Fitting a nanobody to the strand and helices of a RelE/ParE toxin

A surface that sets a strand beside helices poses a mixed chemical problem: exposed backbone needs hydrogen-bond partners, while neighbouring side chains present both hydrocarbon and charge. The target here, a bacterial RelE/ParE family toxin from a type II toxin-antitoxin system, offered such a surface to a nanobody. All structures and outcomes were computed predictions, and none came from an assay. Numbering runs sequentially along each chain, without an antibody scheme.

Target sequence: MNRRRVVFSPEAQADLLDLYEWIADAASPETAMAYIARVEQFISGFEIGAERGGRRDDVRPGLRTIGFERRLTIAFVVGEDVTILRVFYGGRNWEGALGSH

Starting nanobody: QVQLVESGGGLVQAGDSLRLACAASGITDSIFTMGWFRQAPGKEREYIARILWIDGSTYYADSVKGRYTISRDNAKNTAYLQMNSLKPEDTANYYCAASILWLGSDTEENFFYWGQGTQVTVSS

Structure prediction before any mutation:
């Protein structure tokens, strides 16, 4: 079984905290916690079979993206570890945020 | 914003026990995991243990398994590390850490909040 460590960048952790706070404000802390848990469960699967999603080397070398429940775009790279770079909500312009420049 | 404050460090003899505490304050309802790391002089920071806040599940590094116990007191937003049968090689600065990741990880990069550390010195 080819297992990789999943690492969240500081920016990805801040994205999740922002998402938690936004949902907690809009609905409840319990709803926010449940949603973040589902996002985290989904991402934990990257430990096995991390080479998934769409390749976007045109935006940044090695970049992959995958959607979650049509609400989030998870941006990541696969190397010795799986590194979660960002978790973008909705229609945010993630391509500009991750440009290789 | 979360602040973590460690306490309970000190100088002890080999074979002794010591209990560390980590009190969390601020906006703590976003914390899903609390954990402990340590750093001996000249070495990289080492994962020790973590506890998931939501269900109380505990996980330990092999180096301390059977000797250390992590626990929590949700009413005080405090995690504890009970360290038994201490050895000179346990001498280190011990750091409390917290994460919004409820599935948890033994990777220090996945912990967003960190305390200042408390020194544990075990003499032979």
């Amino acid at each position: 079984m080819n297992r990789r460590r999943v690492v969240f960048s500081p920016e990805a952790q801040a994205d999740l905290l922002d998402l938690y706070e936004w949902i907690a404000d809009a609905a409840s802390p319990e709803t926010a916690m449940a949603y973040i848990a589902r996002v985290e469960q989904f991402i934990s699967g990257f430990e096995i079979g991390a080479e998934r999603g769409g390749r976007r080397d045109d935006v940044r070398p090695g970049l992959r993206t995958i959607g979650f429940e049509r609400r989030l775009t998870i941006a990541f790279v696969v190397g010795e570890d799986v590194t979660i770079l960002r978790v973008f909500y909705g229609g945010r312009n993630w391509e500009g945020a991750l440009g290789s420049h | 914003q979360v602040q973590l404050v460690e306490s309970g460090g000190g100088l002890v003899q080999a074979g002794d026990s010591l209990r560390l505490a980590c009190a969390a304050s601020g906006i703590t309802d976003s914390i899903f995991t609390m954990g402990w790391f340590r750093q001996a002089p000249g070495k990289e920071r080492e994962y020790i243990a973590r506890i998931l806040w939501i269900d109380g599940s505990t996980y330990y590094a092999d180096s301390v398994k059977g000797r250390y116990t992590i626990s929590r007191d949700n009413a005080k937003n405090t995690a504890y590390l009970q360290m038994n049968s201490l050895k000179p090689e346990d001498t280190a600065n011990y750091y409390c850490a917290a994460s919004i990741l409820w599935l948890g990880s033994d990777t220090e990069e996945n912990f967003f909040y960190w305390g200042q550390g408390t020194q544990v010195t075990v003499s032979s």

In the starting model, the binder's CDR1 lay against target Tyr20 and Met33. In CDR3, residues 100 to 103 covered target Phe8, Leu16 and the helix around Glu40, while the binder's Glu109, Asn110 and Phe112 ran along the target from Val6 to Gln13.

With N110H + F112Y, the predicted interaction with the target suffered. The binder's Asn110 had hydrogen-bonded to the backbone of target Val6 and Phe8, and its Phe112 had rested on target Gln13. Histidine may have imitated the small amide poorly, but the variant could not be placed reliably, and either mutation could have been responsible.

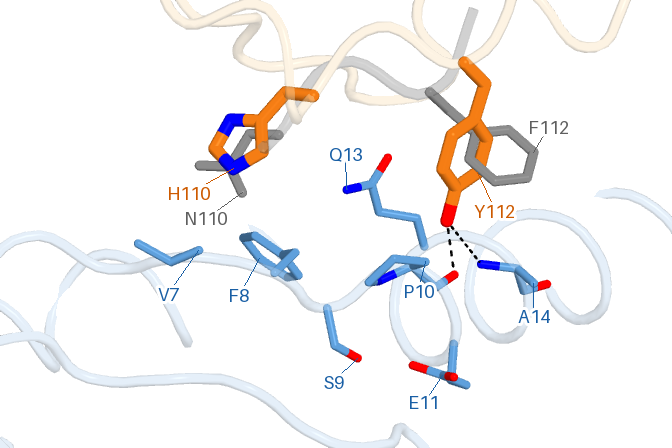
N110H + F112Y near target Val7, Phe8, Pro10 and Gln13, with old side chains gray, new ones orange and target residues blue. Dashes in these pictures mark polar contacts in a single prediction; some don't hold up in repeat predictions, and the text doesn't count them.

The I100M + N110S + F112N + Y113L variant looked, by computation, like a worse binder than the starting design. Its position on the target was uncertain. The mutations altered side chains that had met target Leu16, Gln13 and, lightly, Leu17, and serine may have been too short to reproduce asparagine's bonds to the strand.

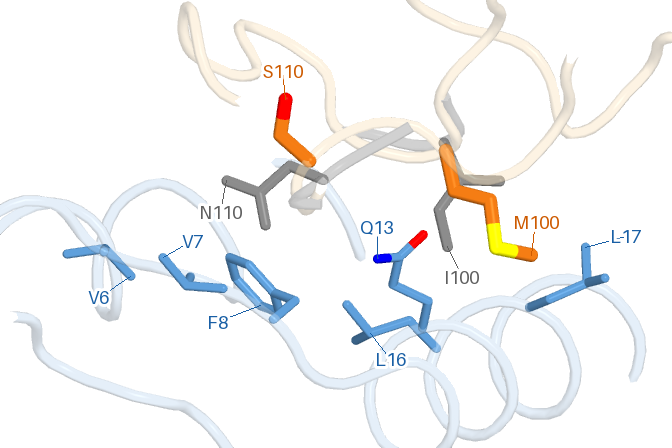
I100M + N110S laid onto the earlier design's pose, near target Val6, Phe8 and Leu16.

The predicted effect of W53R + S99T was improved target engagement, and both mutations were carried forward. Binder position 53 made no lasting contact before or after, and Thr99 only grazed target Gln13. Elsewhere, binder Glu109 gained a salt bridge to target Arg5, and binder Ile100 met target Gln13. The binder's Trp102 traded packing on target Ala37 and Glu40 for Tyr20, while its Phe32 left target Met33. The benefit may therefore have come indirectly, through a resettled CDR3.

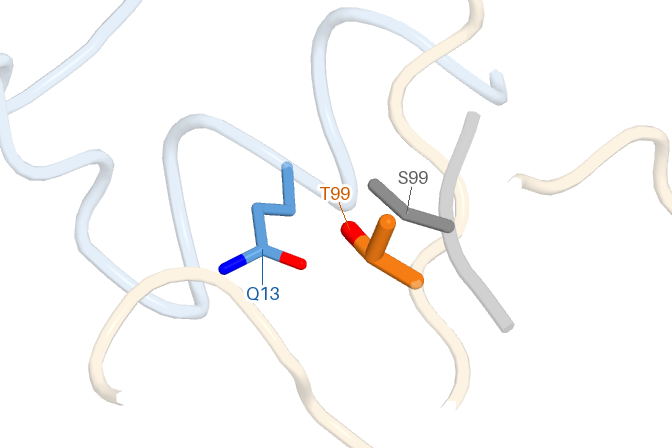
S99T beside target Gln13.

The modelled interaction suffered greatly with I100P + G104N, and no dependable complex emerged. Binder Ile100 had lain on target Gln13, and binder Gly104 had brushed target Glu40. Adding proline and removing glycine both restrict a backbone, so either could have distorted the loop.

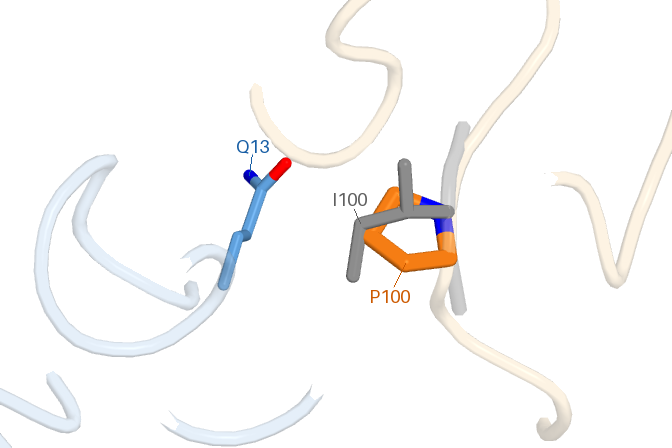
I100P beside target Gln13.

The L101R variant was predicted to be a far worse binder than the best design so far. Binder Leu101 had packed against target Phe8 and Glu40. Although arginine can pair with glutamate, no convincing arrangement was found. This single mutation suggested that the space beside the aromatic ring suited compact hydrocarbon much better than a long, charged side chain.

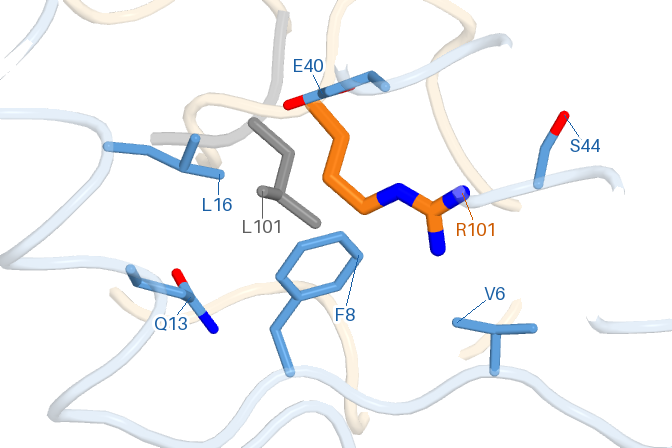
L101R among target Val6, Phe8, Leu16 and Glu40.

I54V + L101R + G104D + F112T sharply reduced computed engagement and left the binding geometry unresolved. The arginine had already been damaging alone. The other mutations shortened a side chain touching target Met33, put an acid near target Glu40 and removed a ring near target Pro10, with costs that could not be separated.

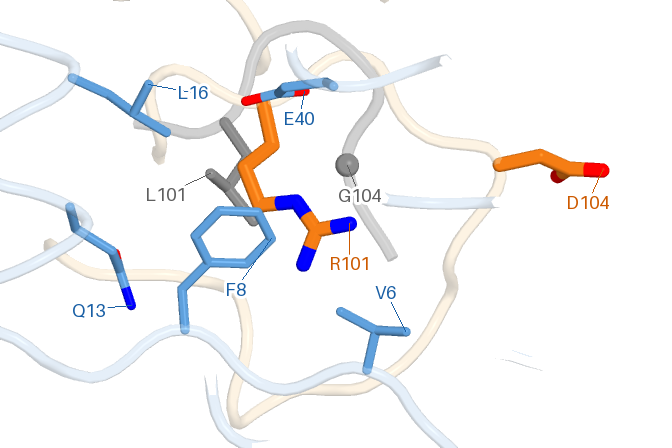
L101R + G104D near target Phe8, Leu16 and Glu40.

The predicted interaction between the target and the N110I variant suffered badly. Isoleucine has no side-chain donor or acceptor with which to keep asparagine's hydrogen bonds to the backbone of target Val6 and Phe8. The variant found no secure placement, consistent with those bonds anchoring the loop.

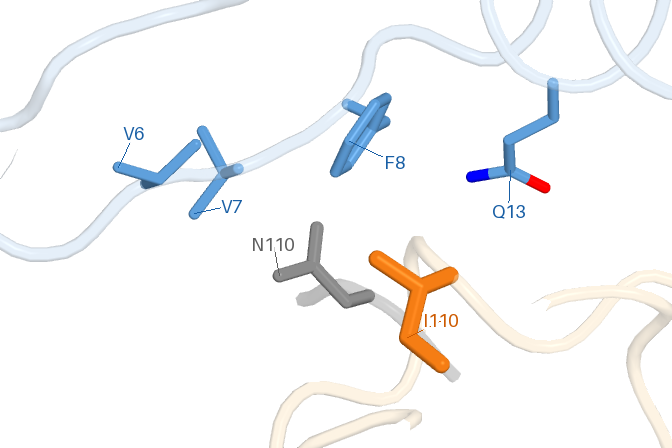
N110I beside target Val6, Val7 and Phe8.

The I54G + W102L + L103P + T107I variant looked worse in the model than the best design so far. Binder Gly54 no longer reached target Met33. Binder Trp102 had covered target Tyr20, Met33 and Ile36 and made a backbone hydrogen bond to Glu40, whereas leucine merely packed on Ala37 and Glu40. Proline, which lacks a backbone NH, gave up the bond from binder position 103 to Glu40 and most of its packing. New contacts with target Tyr20 apparently did not compensate, and binder Ile107 stayed on target Arg5.

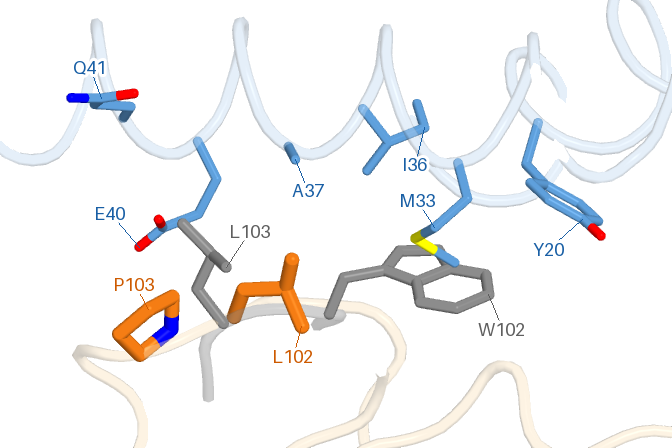
W102L + L103P near target Tyr20, Met33, Ala37, Glu40 and Gln41.

Expected engagement fell steeply with L101N + L103T + T107S + F112P, which yielded no trustworthy structure. The binder leucines that had covered target Phe8, Glu40 and Gln41 became smaller and polar. Lost nonpolar packing was a plausible cause, though the serine near target Arg5 or the new proline could have contributed.

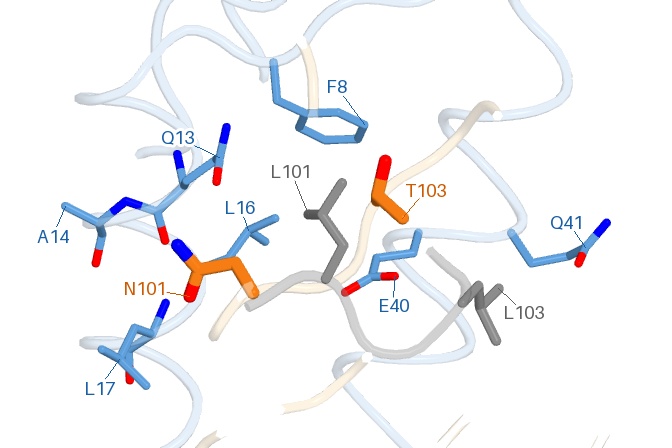
L101N + L103T laid onto the earlier design's pose, near target Phe8, Glu40 and Gln41.

The predicted interaction benefited greatly from F112L, which became part of the best design so far. By this stage binder Phe112 only skimmed target Pro10 and Gln13, whereas leucine packed against both. With no other contact changing, the likely explanation was shape: a branched aliphatic group seemed to fit this end of the helix better than a flat ring.

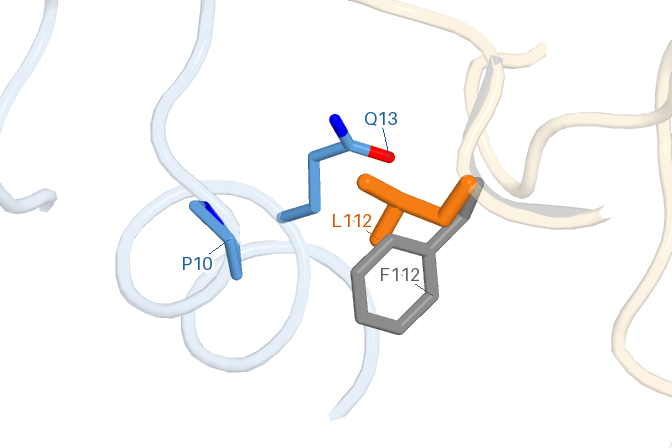
F112L beside target Pro10 and Gln13.

The F32Q + G104N + N110I + L112V variant was modelled as a much poorer binder, with no well-defined orientation. It repeated the damaging loss of the binder's Asn110 amide, which may have sufficed. It also removed an aromatic group from target Leu17, replaced the glycine near target Glu40 and shortened the newly fitted leucine.

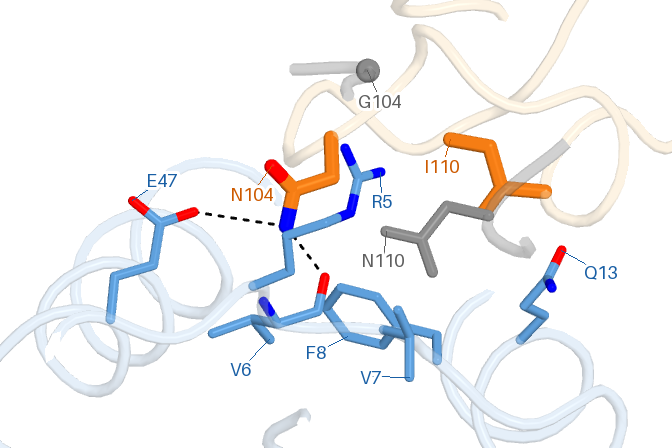
N110I + G104N near target Arg5, Val6, Phe8 and Glu47.

I100P + L112Y greatly reduced predicted engagement. The contacts did not explain this: binder Pro100 and Tyr112 kept their predecessors' packing and both reached target Leu17, while binder Tyr112 and Glu109 gained backbone hydrogen bonds to target Gln13. Loop strain or a poorly fitting ring remained possibilities.

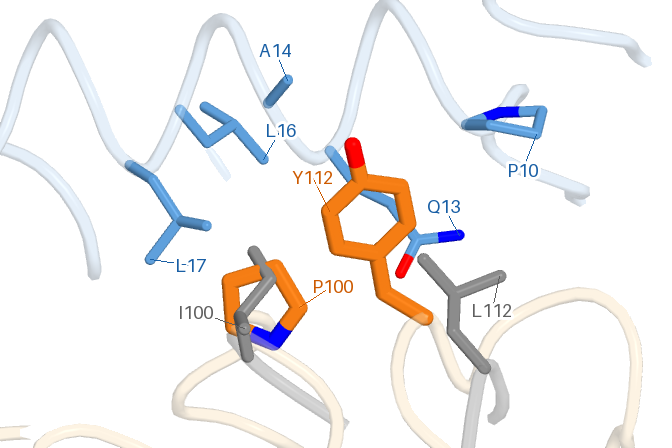
L112Y + I100P near target Pro10, Gln13 and Leu17.

The computed interaction suffered severely with N110K, and the complex could not be modelled with confidence. Lysine can donate hydrogen bonds, but it is long and its charged amine cannot accept them. The backbone of target Val6 and Phe8 seemed to require asparagine's particular geometry as well as polarity.

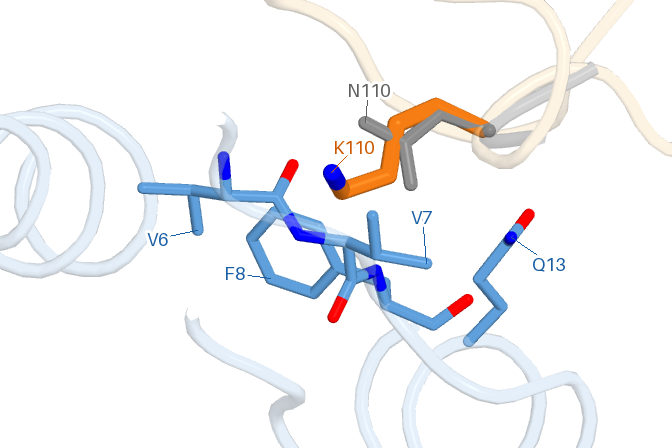
N110K laid onto the earlier design's pose, beside target Val6, Val7 and Phe8.

The L112D variant looked, in prediction, like a far worse binder than the best design so far. Aspartate formed a hydrogen bond to target Gln13 but lost leucine's packing on Pro10 and Gln13. That bond probably could not repay the lost nonpolar contact and the cost of taking water from a carboxylate.

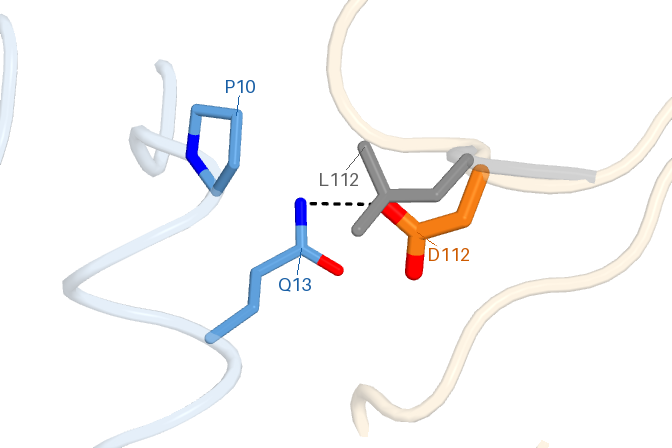
L112D beside target Pro10 and Gln13.

G104L + S105A + T107I + F111Y improved modelled engagement, and all four mutations were kept. Where glycine had hardly met target Glu40, binder Leu104 packed on target Val6, Glu40 and Ser44 and made a backbone hydrogen bond to Glu40. In the binder, Ala105 made no lasting contact, Ile107 remained on target Arg5, and Tyr111 grazed target Gln13. CDR1 regained contacts with target Tyr20 and Met33 as binder Trp102 left them, and binder Ile100 left target Gln13. Leucine bridging strand and helix was the most visible change, but no design isolated its contribution.

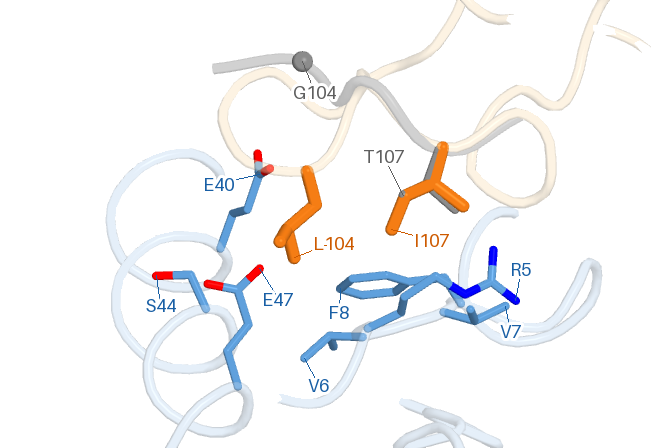
G104L + T107I near target Arg5, Val6, Glu40 and Ser44, with the old binder laid onto the new pose.

The predicted interaction was essentially unaffected by I107L + Y113I, and the pair was not adopted. Leucine lay against target Arg5 as isoleucine had, and binder position 113 lost only a glancing touch on target Leu17. Neither position appeared demanding about these substitutions.

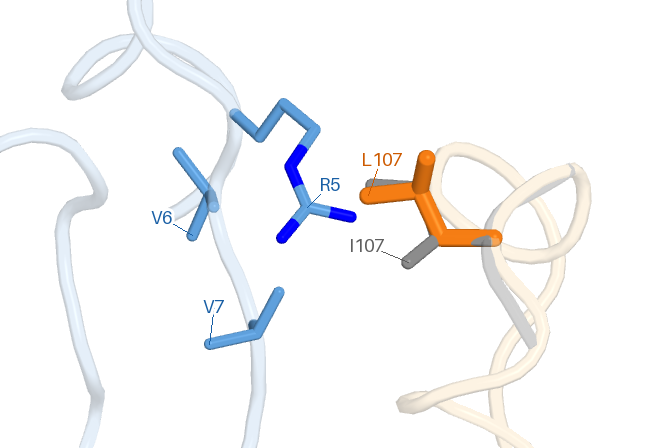
I107L beside target Arg5, Val6 and Val7.

The D29L + I100L variant was computed to be neither a better nor a worse binder, and the best design so far stood. Binder Leu100 kept contact with target Leu16 and Leu17 but lost Ile36. CDR1 lost its backbone hydrogen bond to target Tyr20 and packing on Tyr20 and Met33, while binder Ile31 moved onto Tyr20. This edge of the interface seemed to allow alternative arrangements.

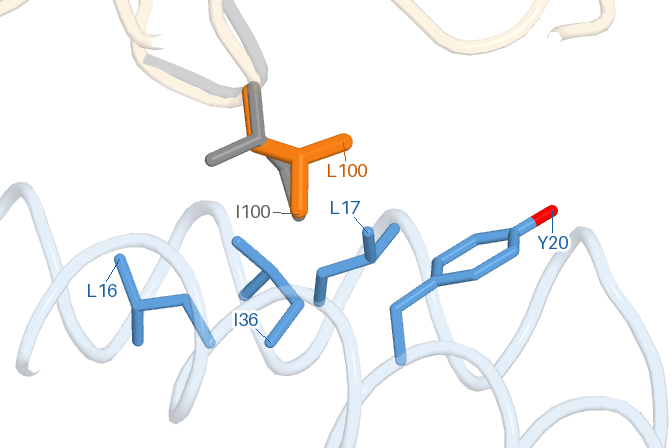
I100L among target Leu16, Leu17, Tyr20 and Ile36.

The best design overall carried W53R + S99T + G104L + S105A + T107I + F111Y + F112L. It was predicted to bind far better than the starting nanobody, through a confidently modelled interface.

Final sequence: QVQLVESGGGLVQAGDSLRLACAASGITDSIFTMGWFRQAPGKEREYIARILRIDGSTYYADSVKGRYTISRDNAKNTAYLQMNSLKPEDTANYYCAATILWLLADIEENYLYWGQGTQVTVSS

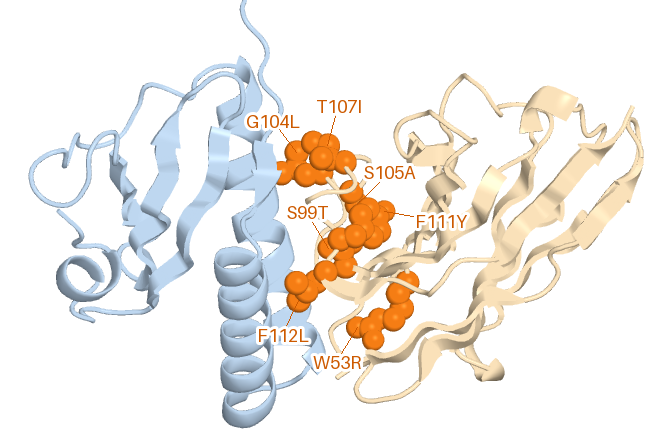
The whole final complex, with the target pale blue, the binder pale orange and side chains that differ from the start as orange spheres.

The predictions favoured a binder whose CDR3 joined precise hydrogen bonding to aliphatic packing. Its Asn110 held the backbone of target Val6 and Phe8, and every design that replaced it fared worse. Leucine suited binder position 101, against target Phe8 and Glu40, and position 112, against target Pro10 and Gln13. Single mutations supported each of these preferences.

On less direct evidence, the models favoured binder Trp102, Leu103 and Leu104 wrapping target Glu40 with side-chain packing and backbone hydrogen bonds, isoleucine or leucine at position 100 against target Leu16 and Leu17, and binder Glu109 paired with target Arg5. Binder positions 29, 107 and 113 appeared more permissive. The changes to avoid were arginine at 101, aspartate or an aromatic ring at 112, and loss of the amide at 110. Proline at 100, 103 or 112 also appeared only in designs predicted to bind worse, though always alongside other mutations.